Engineer: The target is a DUF6252 family protein from Hymenobacter, possibly just one domain of it. Its sequence is: MFKILVLSLAGLLFGSCHTNEPSPSPESQLPPATQTGANTFGCLLNGQAFTPNGSDGSMGSNFIVTYDPTYNNGSLVIGAFRYTTPRDQSTFQRISMFTDNIHGVGVYPLTLLKHQEALFQDARKNCVFYPGDSHFRKGTLIITRLDAARGIISGTFDFTLYKPGCDSVVVTKGRFDKKL

The starting design is a minibinder of 67 residues: MAKKAYRVEVFINGKFRHAYVSAEDLKELRKLFDPGVFLVLGPFPVPNMSDEDLRESARRVLRLYLR

Modelled complex:
């Protein structure tokens, strides 16, 4: 009880004391857009920093990149999840992106086509944006490095998703850098 | 050396499901689903799953397709 009460009061007091001070932009909270295999992922989700954290109870990581050069002329899946409140499953959020026909560094649209997808799940709002929901969707994945010899894939991304009943999902300033 | 499997994420009938499947079963499952609704990540070590656990996991994914 005391811990919970103190955290609430401290949070309010700190927030009140510092909310008017100019703070670094939300983008400055993201990992740099490197091309070294740093194993980083970040973006602005509706203007707020999104970086992977936590565990979903599986054996997998909260940031995964799977590149398969032999499937559909080169396929890539990028997935990242976070919790906005640690250990609270109801605050789970997940971003996923898929594209195939990868031929190297380049620009790859993220649309509702079977070959380019952007997906988002938000447990708090009970919202899932998946290909069959067919609403507004646009975006771009840019691969800035694809180095099979060193096992490095890096890039940037942005996308917007919308469907009735859920808040719009605007992802900007996306970056990832993965050692495969 | 730990046994490895692939995480598959399936988006079907307004639901998100995931499972861990062997490389062999992944090859067969990929023939059934459109790429955009069947995402493959991994592989990952799965030291706590037996071969039968992986086979049953693949059967559950197949049942999602058949619904």
């Amino acid at each position: 009880m005391f811990k919970i009460l103190v955290l609430s009061l401290a949070g309010l007091l700190f927030g009140s004391c510092h909310t008017n001070e100019p703070s670094p932009s939300p983008e400055s909270q993201l990992p740099p857009a490197t091309q070294t295999g740093a194993n980083t992922f970040g973006c602005l989700l509706n203007g707020q920093a999104f970086t992977p954290n936590g565990s979903d109870g599986s054996m997998g990581s909260n940031f995964i990149v799977t590149y398969d050069p032999t499937y559909n002329n080169g396929s890539l899946v990028i997935g990242a999840f976070r919790y906005t409140t640690p250990r609270d499953q109801s605050t789970f959020q997940r971003i996923s992106m898929f594209t195939d026909n990868i031929h190297g560094v380049g620009v790859y649209p993220l649309t509702l086509l079977k070959h380019q997808e952007a997906l988002f799940q938000d447990a708090r709002k009970n919202c899932v944006f998946y290909p069959g929901d067919s609403h507004f969707r646009k975006g771009t994945l840019i691969i800035t490095r694809l180095d099979a010899a060193r096992g490095i894939i890096s890039g940037t991304f942005d996308f917007t998703l919308y469907k009735p009943g859920c808040d719009s999902v605007v992802v900007t300033k996306g970056r990832f850098d993965k050692k495969l | 050396m730990a046994k490895k499997a692939y995480r598959v994420e399936v988006f079907i009938n307004g639901k998100f499901r995931h499972a861990y499947v062997s490389a062999e079963d992944l090859k067969e499952l990929r023939k059934l689903f459109d790429p955009g609704v069947f995402l493959v990540l991994g592989p990952f070590p799965v030291p706590n799953m037996s071969d039968e656990d992986l086979r049953e996991s693949a059967r559950r994914v197949l049942r999602l397709y058949l619904r």

How does it sit?

Analyst: Everything I describe, structures and outcomes alike, comes from prediction and may not match real binding. The binder meets the target mainly with its strands and loops. Binder R7, E9 and R30 form salt bridges with target D56, R94 and D68, respectively. Binder L39 and L41 rest against a hydrophobic strand surface formed by target I64, V77 and F98, while binder F11 lies on target L119 and Y130.

Engineer: What happens in the first trial, with R7E, G14T and V40T?

Analyst: It comes out behind in the prediction, with no reliable pose. Binder R7, on the first strand, pairs with target D56, so glutamate probably turns attraction into repulsion. The swaps also alter binder G14, whose backbone bonds to target Y130, and V40, which only grazes the target. The blame can't be divided.

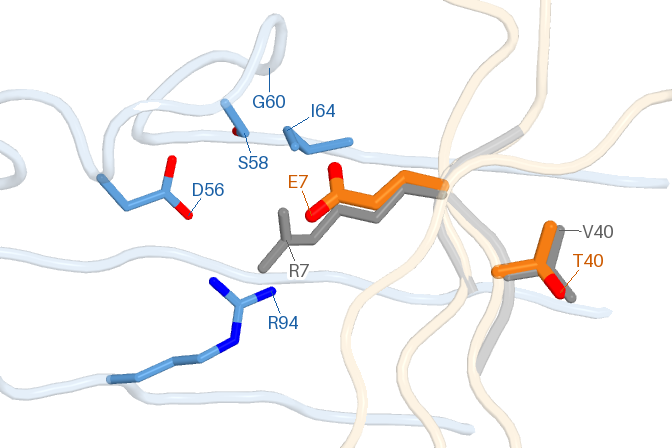
R7E and V40T laid onto the earlier pose near target D56, S58 and I64, with old side chains gray, new ones orange and target residues blue. Dashes in these pictures mark polar contacts in a single prediction; a bond that most other predictions lack is treated as absent in the text.

Engineer: Back on the starting design, what about K15E, H18W and L41D?

Analyst: That is a better predicted binder, and it becomes the parent sequence. The pose shifts. On the third strand, binder D41 keeps leucine's contact with target I64, gives up V77, and adds G60 and a hydrogen bond to the S61 backbone. Binder W18 reaches target S58, where histidine had no lasting contact, and position 15 has none either way. Both new anchors plausibly help, though neither is isolated.

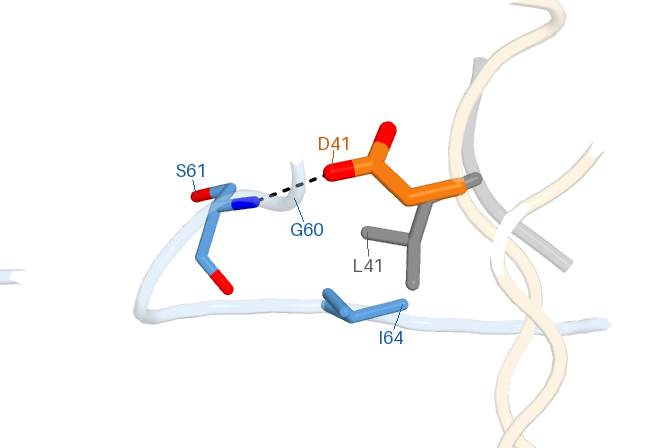
L41D beside target G60, S61 and I64, with the old binder laid onto the new pose.

Engineer: And R30E, L39R and V40L?

Analyst: Predicted binding is far weaker, and no pose is trustworthy. In the first helix, binder R30 trades its salt bridge for a charge that should repel target D68. L39R puts a charge where leucine packs on target I64 and G79. Either could be costly. Binder V40 bonds to target T66 through its backbone, which leucine could in principle preserve.

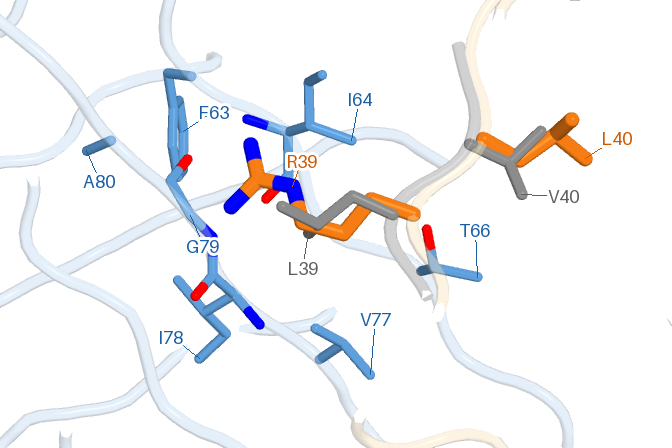
L39R and V40L laid onto the earlier pose near target I64, T66, V77 and G79.

Engineer: What does R7K do alone?

Analyst: It comes out ahead in the prediction and is carried forward. Lysine keeps the salt bridge to target D56 and the hydrogen bond and packing with S58. Unlike arginine, it no longer sits close to the positive target R94, so less repulsion is the likely benefit.

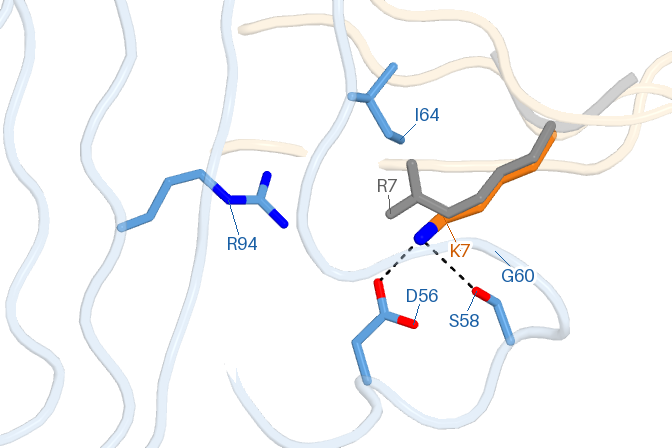
R7K among target D56, S58 and R94.

Engineer: How do F11Y, P35G and F44I fare?

Analyst: Together they make a much poorer predicted binder, without a dependable pose. Three packing sites change at once: binder F11 on target L119, V128 and Y130, P35 on target Y71, and F44 on target M59 and G60. The contacts can't tell us which swap matters.

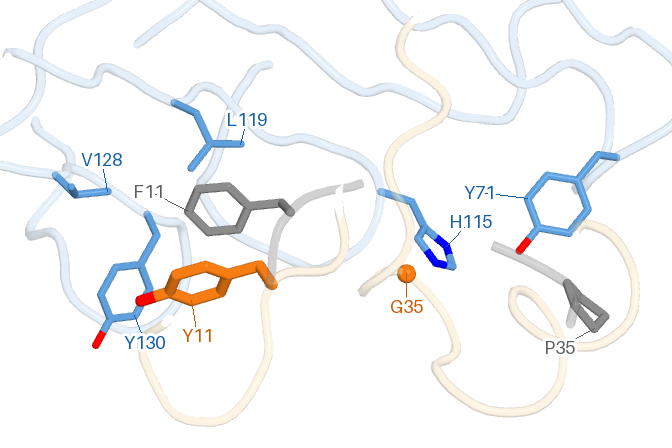
F11Y and P35G near target Y71, L119, V128 and Y130.

Engineer: What about K7E, L39G and F44D?

Analyst: They are expected to hurt greatly, and the pose becomes uncertain. Glutamate again faces target D56. Glycine removes the binder side chain covering target I64, V77, I78 and G79, and aspartate replaces the ring on target M59 and G60. Each is a plausible cause.

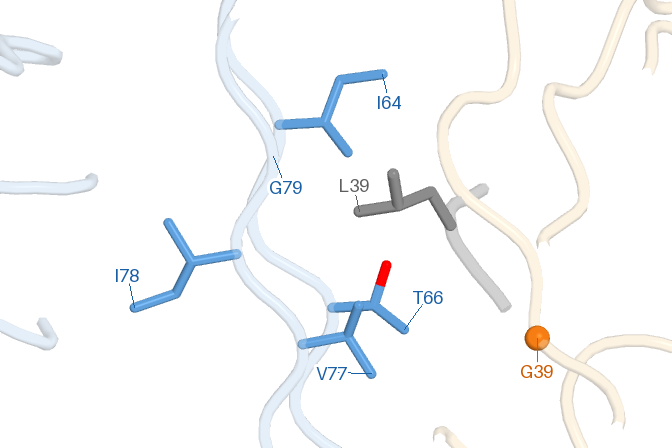
L39G laid onto the earlier pose beside target I64, V77, I78 and G79.

Engineer: And the single swap D41N?

Analyst: It is inferior by the score. Asparagine still touches target I64 but loses the hydrogen bond to the S61 backbone. A charged carboxylate is a stronger acceptor for a backbone NH than a neutral amide, which may explain the preference.

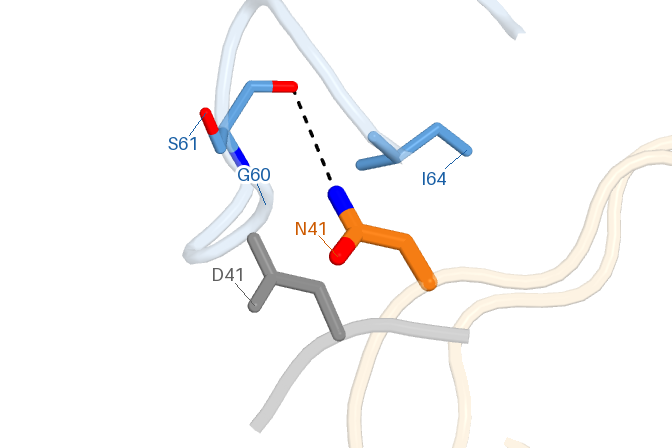
D41N next to target G60, S61 and I64.

Engineer: How does the trial with F11L, F16Y and R30M go?

Analyst: Predicted binding is weaker. Binder L11 holds target L119 and Y130 but loses V128. On the second strand, binder Y16 stays on target R94 and exchanges S96 for Q121. Binder M30 gives up the salt bridge to target D68 and merely brushes T66. That lost charge pair is a reasonable suspect, though unproven.

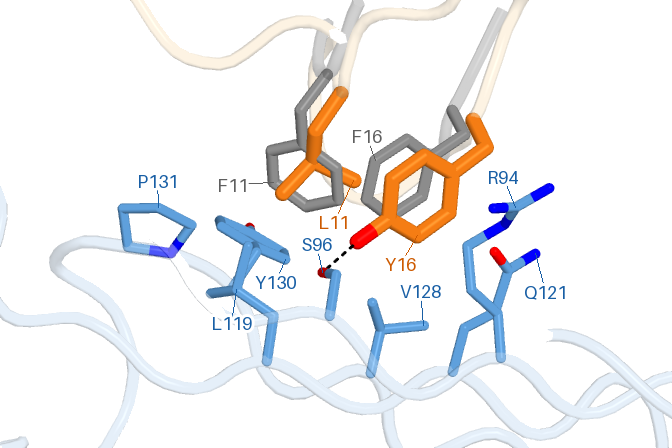
F16Y and F11L near target R94, S96, L119, Q121 and V128.

Engineer: What if the only swap is K7L?

Analyst: It falls far behind in the prediction, with no credible pose. Leucine can supply neither the salt bridge to target D56 nor a side-chain hydrogen bond to S58. With nothing else changed, this suggests that binder position 7 needs a positive, hydrogen-bonding tip, and that avoiding repulsion isn't enough.

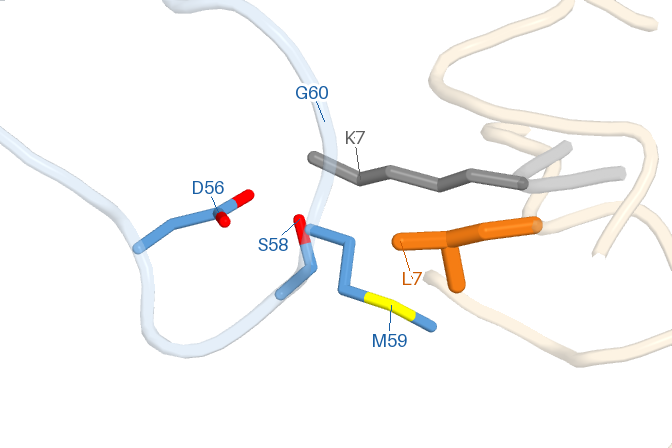
K7L laid onto the earlier pose by target D56 and S58.

Engineer: What about P35G, G36Y and V37I, all in one loop?

Analyst: That set is superior by the score and becomes the parent sequence. Binder G35 replaces proline's packing on target Y71 with a backbone hydrogen bond to it. The larger I37 adds target V77 to valine's contact with F98. Binder Y36 makes no lasting contact, where glycine grazed target Y71. The loop may simply fit better, and P35G is evidently acceptable in this company.

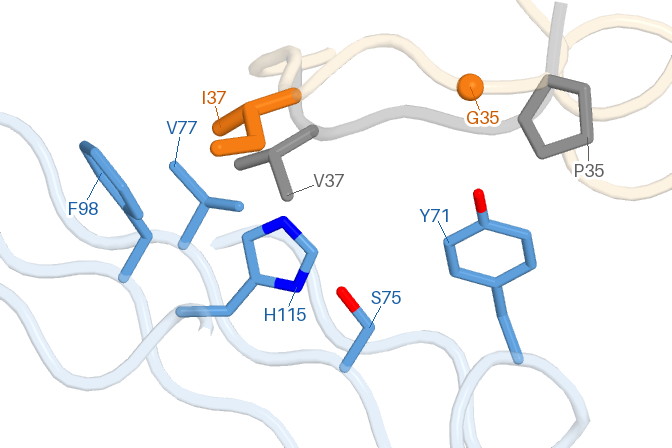
V37I and P35G near target Y71, V77 and F98.

Engineer: And E9K, F11N and L26F?

Analyst: Predicted binding is much weaker, leaving no convincing pose. Lysine at binder position 9 could favor nearby target D56, but it replaces the salt bridge to R94 with like charges. Asparagine removes the ring packed on target F98, L119 and P131, and F26 adds bulk beside target D68. Any of these could contribute.

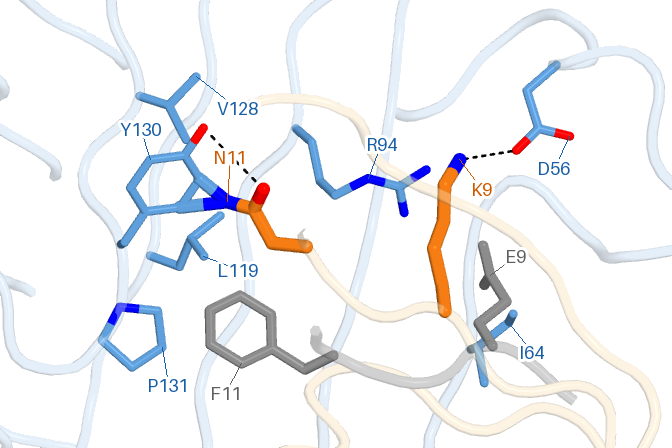
E9K and F11N near target D56, R94, L119 and P131.

Engineer: How about L26I, G35A and L39E?

Analyst: This is a far poorer predicted binder, again lacking a reliable pose. Binder E39 brings a charge to the hydrophobic patch at target I64, V77 and I78, where shedding water would be costly. But A35 may also disturb the backbone bond to target Y71, and I26 changes the shape next to target D68.

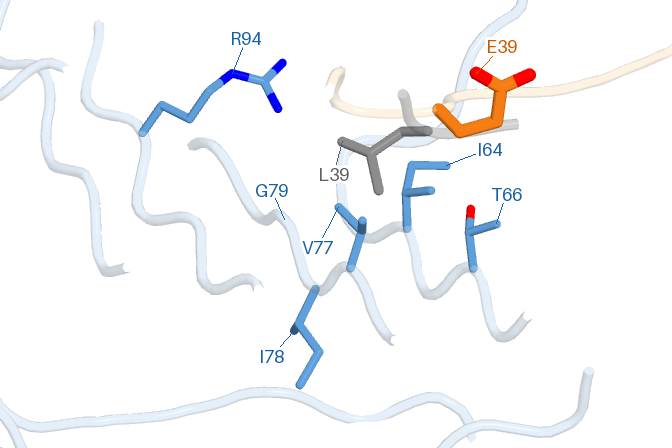
L39E laid onto the earlier pose against target I64, V77 and I78.

Engineer: What comes of F11Y, F38L and V61L?

Analyst: They come out ahead in the prediction, giving a new parent sequence. Binder Y11 keeps target L119 and P131 but leaves F98. Position 38 only skims target T66 and V77 with either residue, and position 61, in the second helix, stays out of steady contact. The contacts don't explain the gain, but they show that tyrosine can fit at 11.

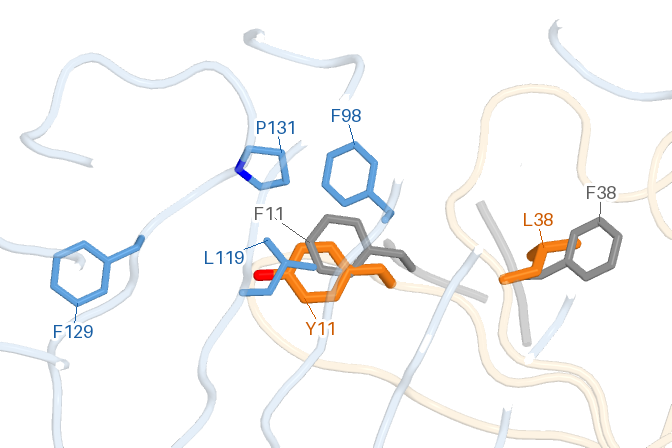
F11Y and F38L near target F98, L119 and P131.

Engineer: And E15S, R30L and D41E?

Analyst: They are expected to hurt a great deal. Binder E41 keeps aspartate's contacts, while S15 loses glutamate's contact with target Q121. Binder L30 loses the salt bridge to target D68, the packing on Y71 and the hydrogen bond to S75. Binder D34 and G35 also let go of target Y71. Despite a few new contacts elsewhere, this side seems to loosen, most plausibly through R30L.

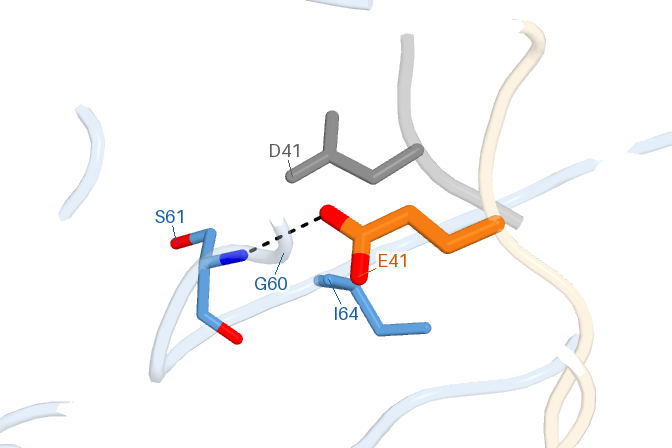
D41E beside target G60, S61 and I64.

Engineer: What does reversing one swap, with I37V, do?

Analyst: Predicted binding is weaker. Valine still touches target V77 and F98, although binder D41 loses its packing on target G60. Isoleucine's extra carbon may fill the space more snugly.

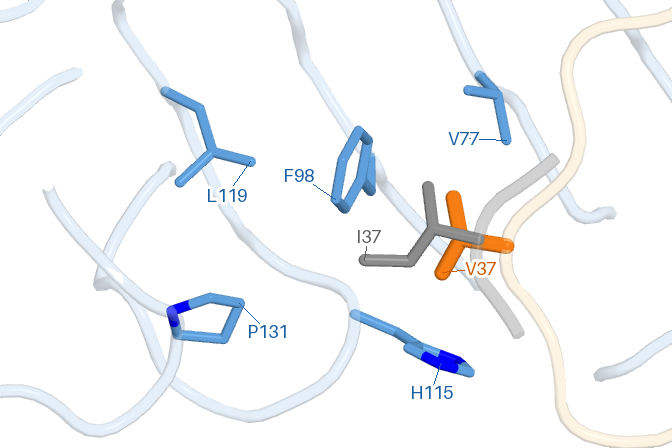
I37V against target V77 and F98.

Engineer: And F44L?

Analyst: It comes out behind in the prediction. In its loop, binder L44 retains target M59 but loses G60. Binder D41 also leaves G60, and binder Y20 moves its packing from target M59 to S58. A broad ring probably covers this target loop better.

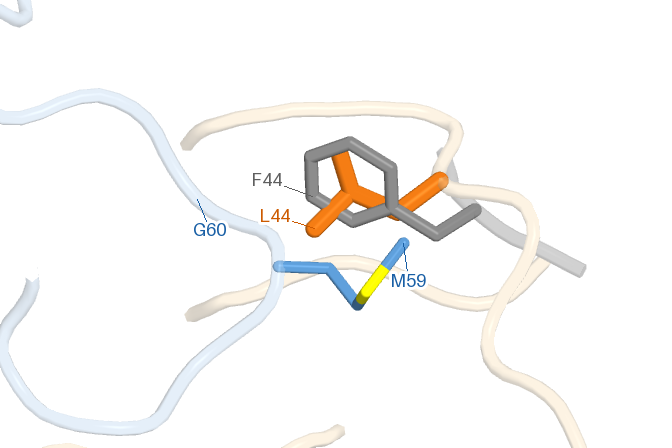
F44L next to target M59 and G60.

Engineer: Which design is best overall?

Analyst: The parent sequence established by F11Y, F38L and V61L, which also carries K15E, H18W, L41D, R7K, P35G, G36Y and V37I. It is a far better predicted binder than the start, with a confidently modelled interface: MAKKAYKVEVYINGEFRWAYVSAEDLKELRKLFDGYILLVDGPFPVPNMSDEDLRESARRLLRLYLR

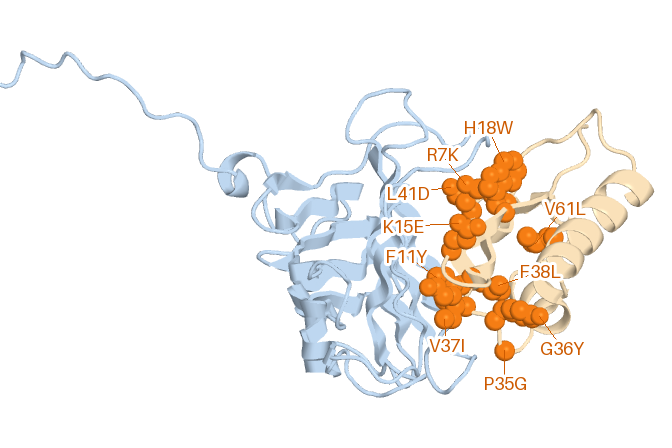
The whole final complex, with the target pale blue, the binder pale orange and side chains that differ from the start as orange spheres.

Engineer: So what does this target want from a binder?

Analyst: The predictions favor a hydrophobic center ringed by matched polar groups. Single swaps give the clearest evidence: lysine at binder position 7 for target D56 and S58, aspartate at 41 for the target S61 backbone, isoleucine at 37 on target V77 and F98, and phenylalanine at 44 over target M59 and G60.

Combined swaps suggest, less firmly, keeping binder L39 on target I64 and V77, R30 opposite target D68, E9 opposite target R94, and an aromatic ring at 11 on target L119 and P131. The predictions argue against losing the positive charge at 7 or 30, putting a charge or glycine at 39, neutralizing 41, and shrinking 37 or 44.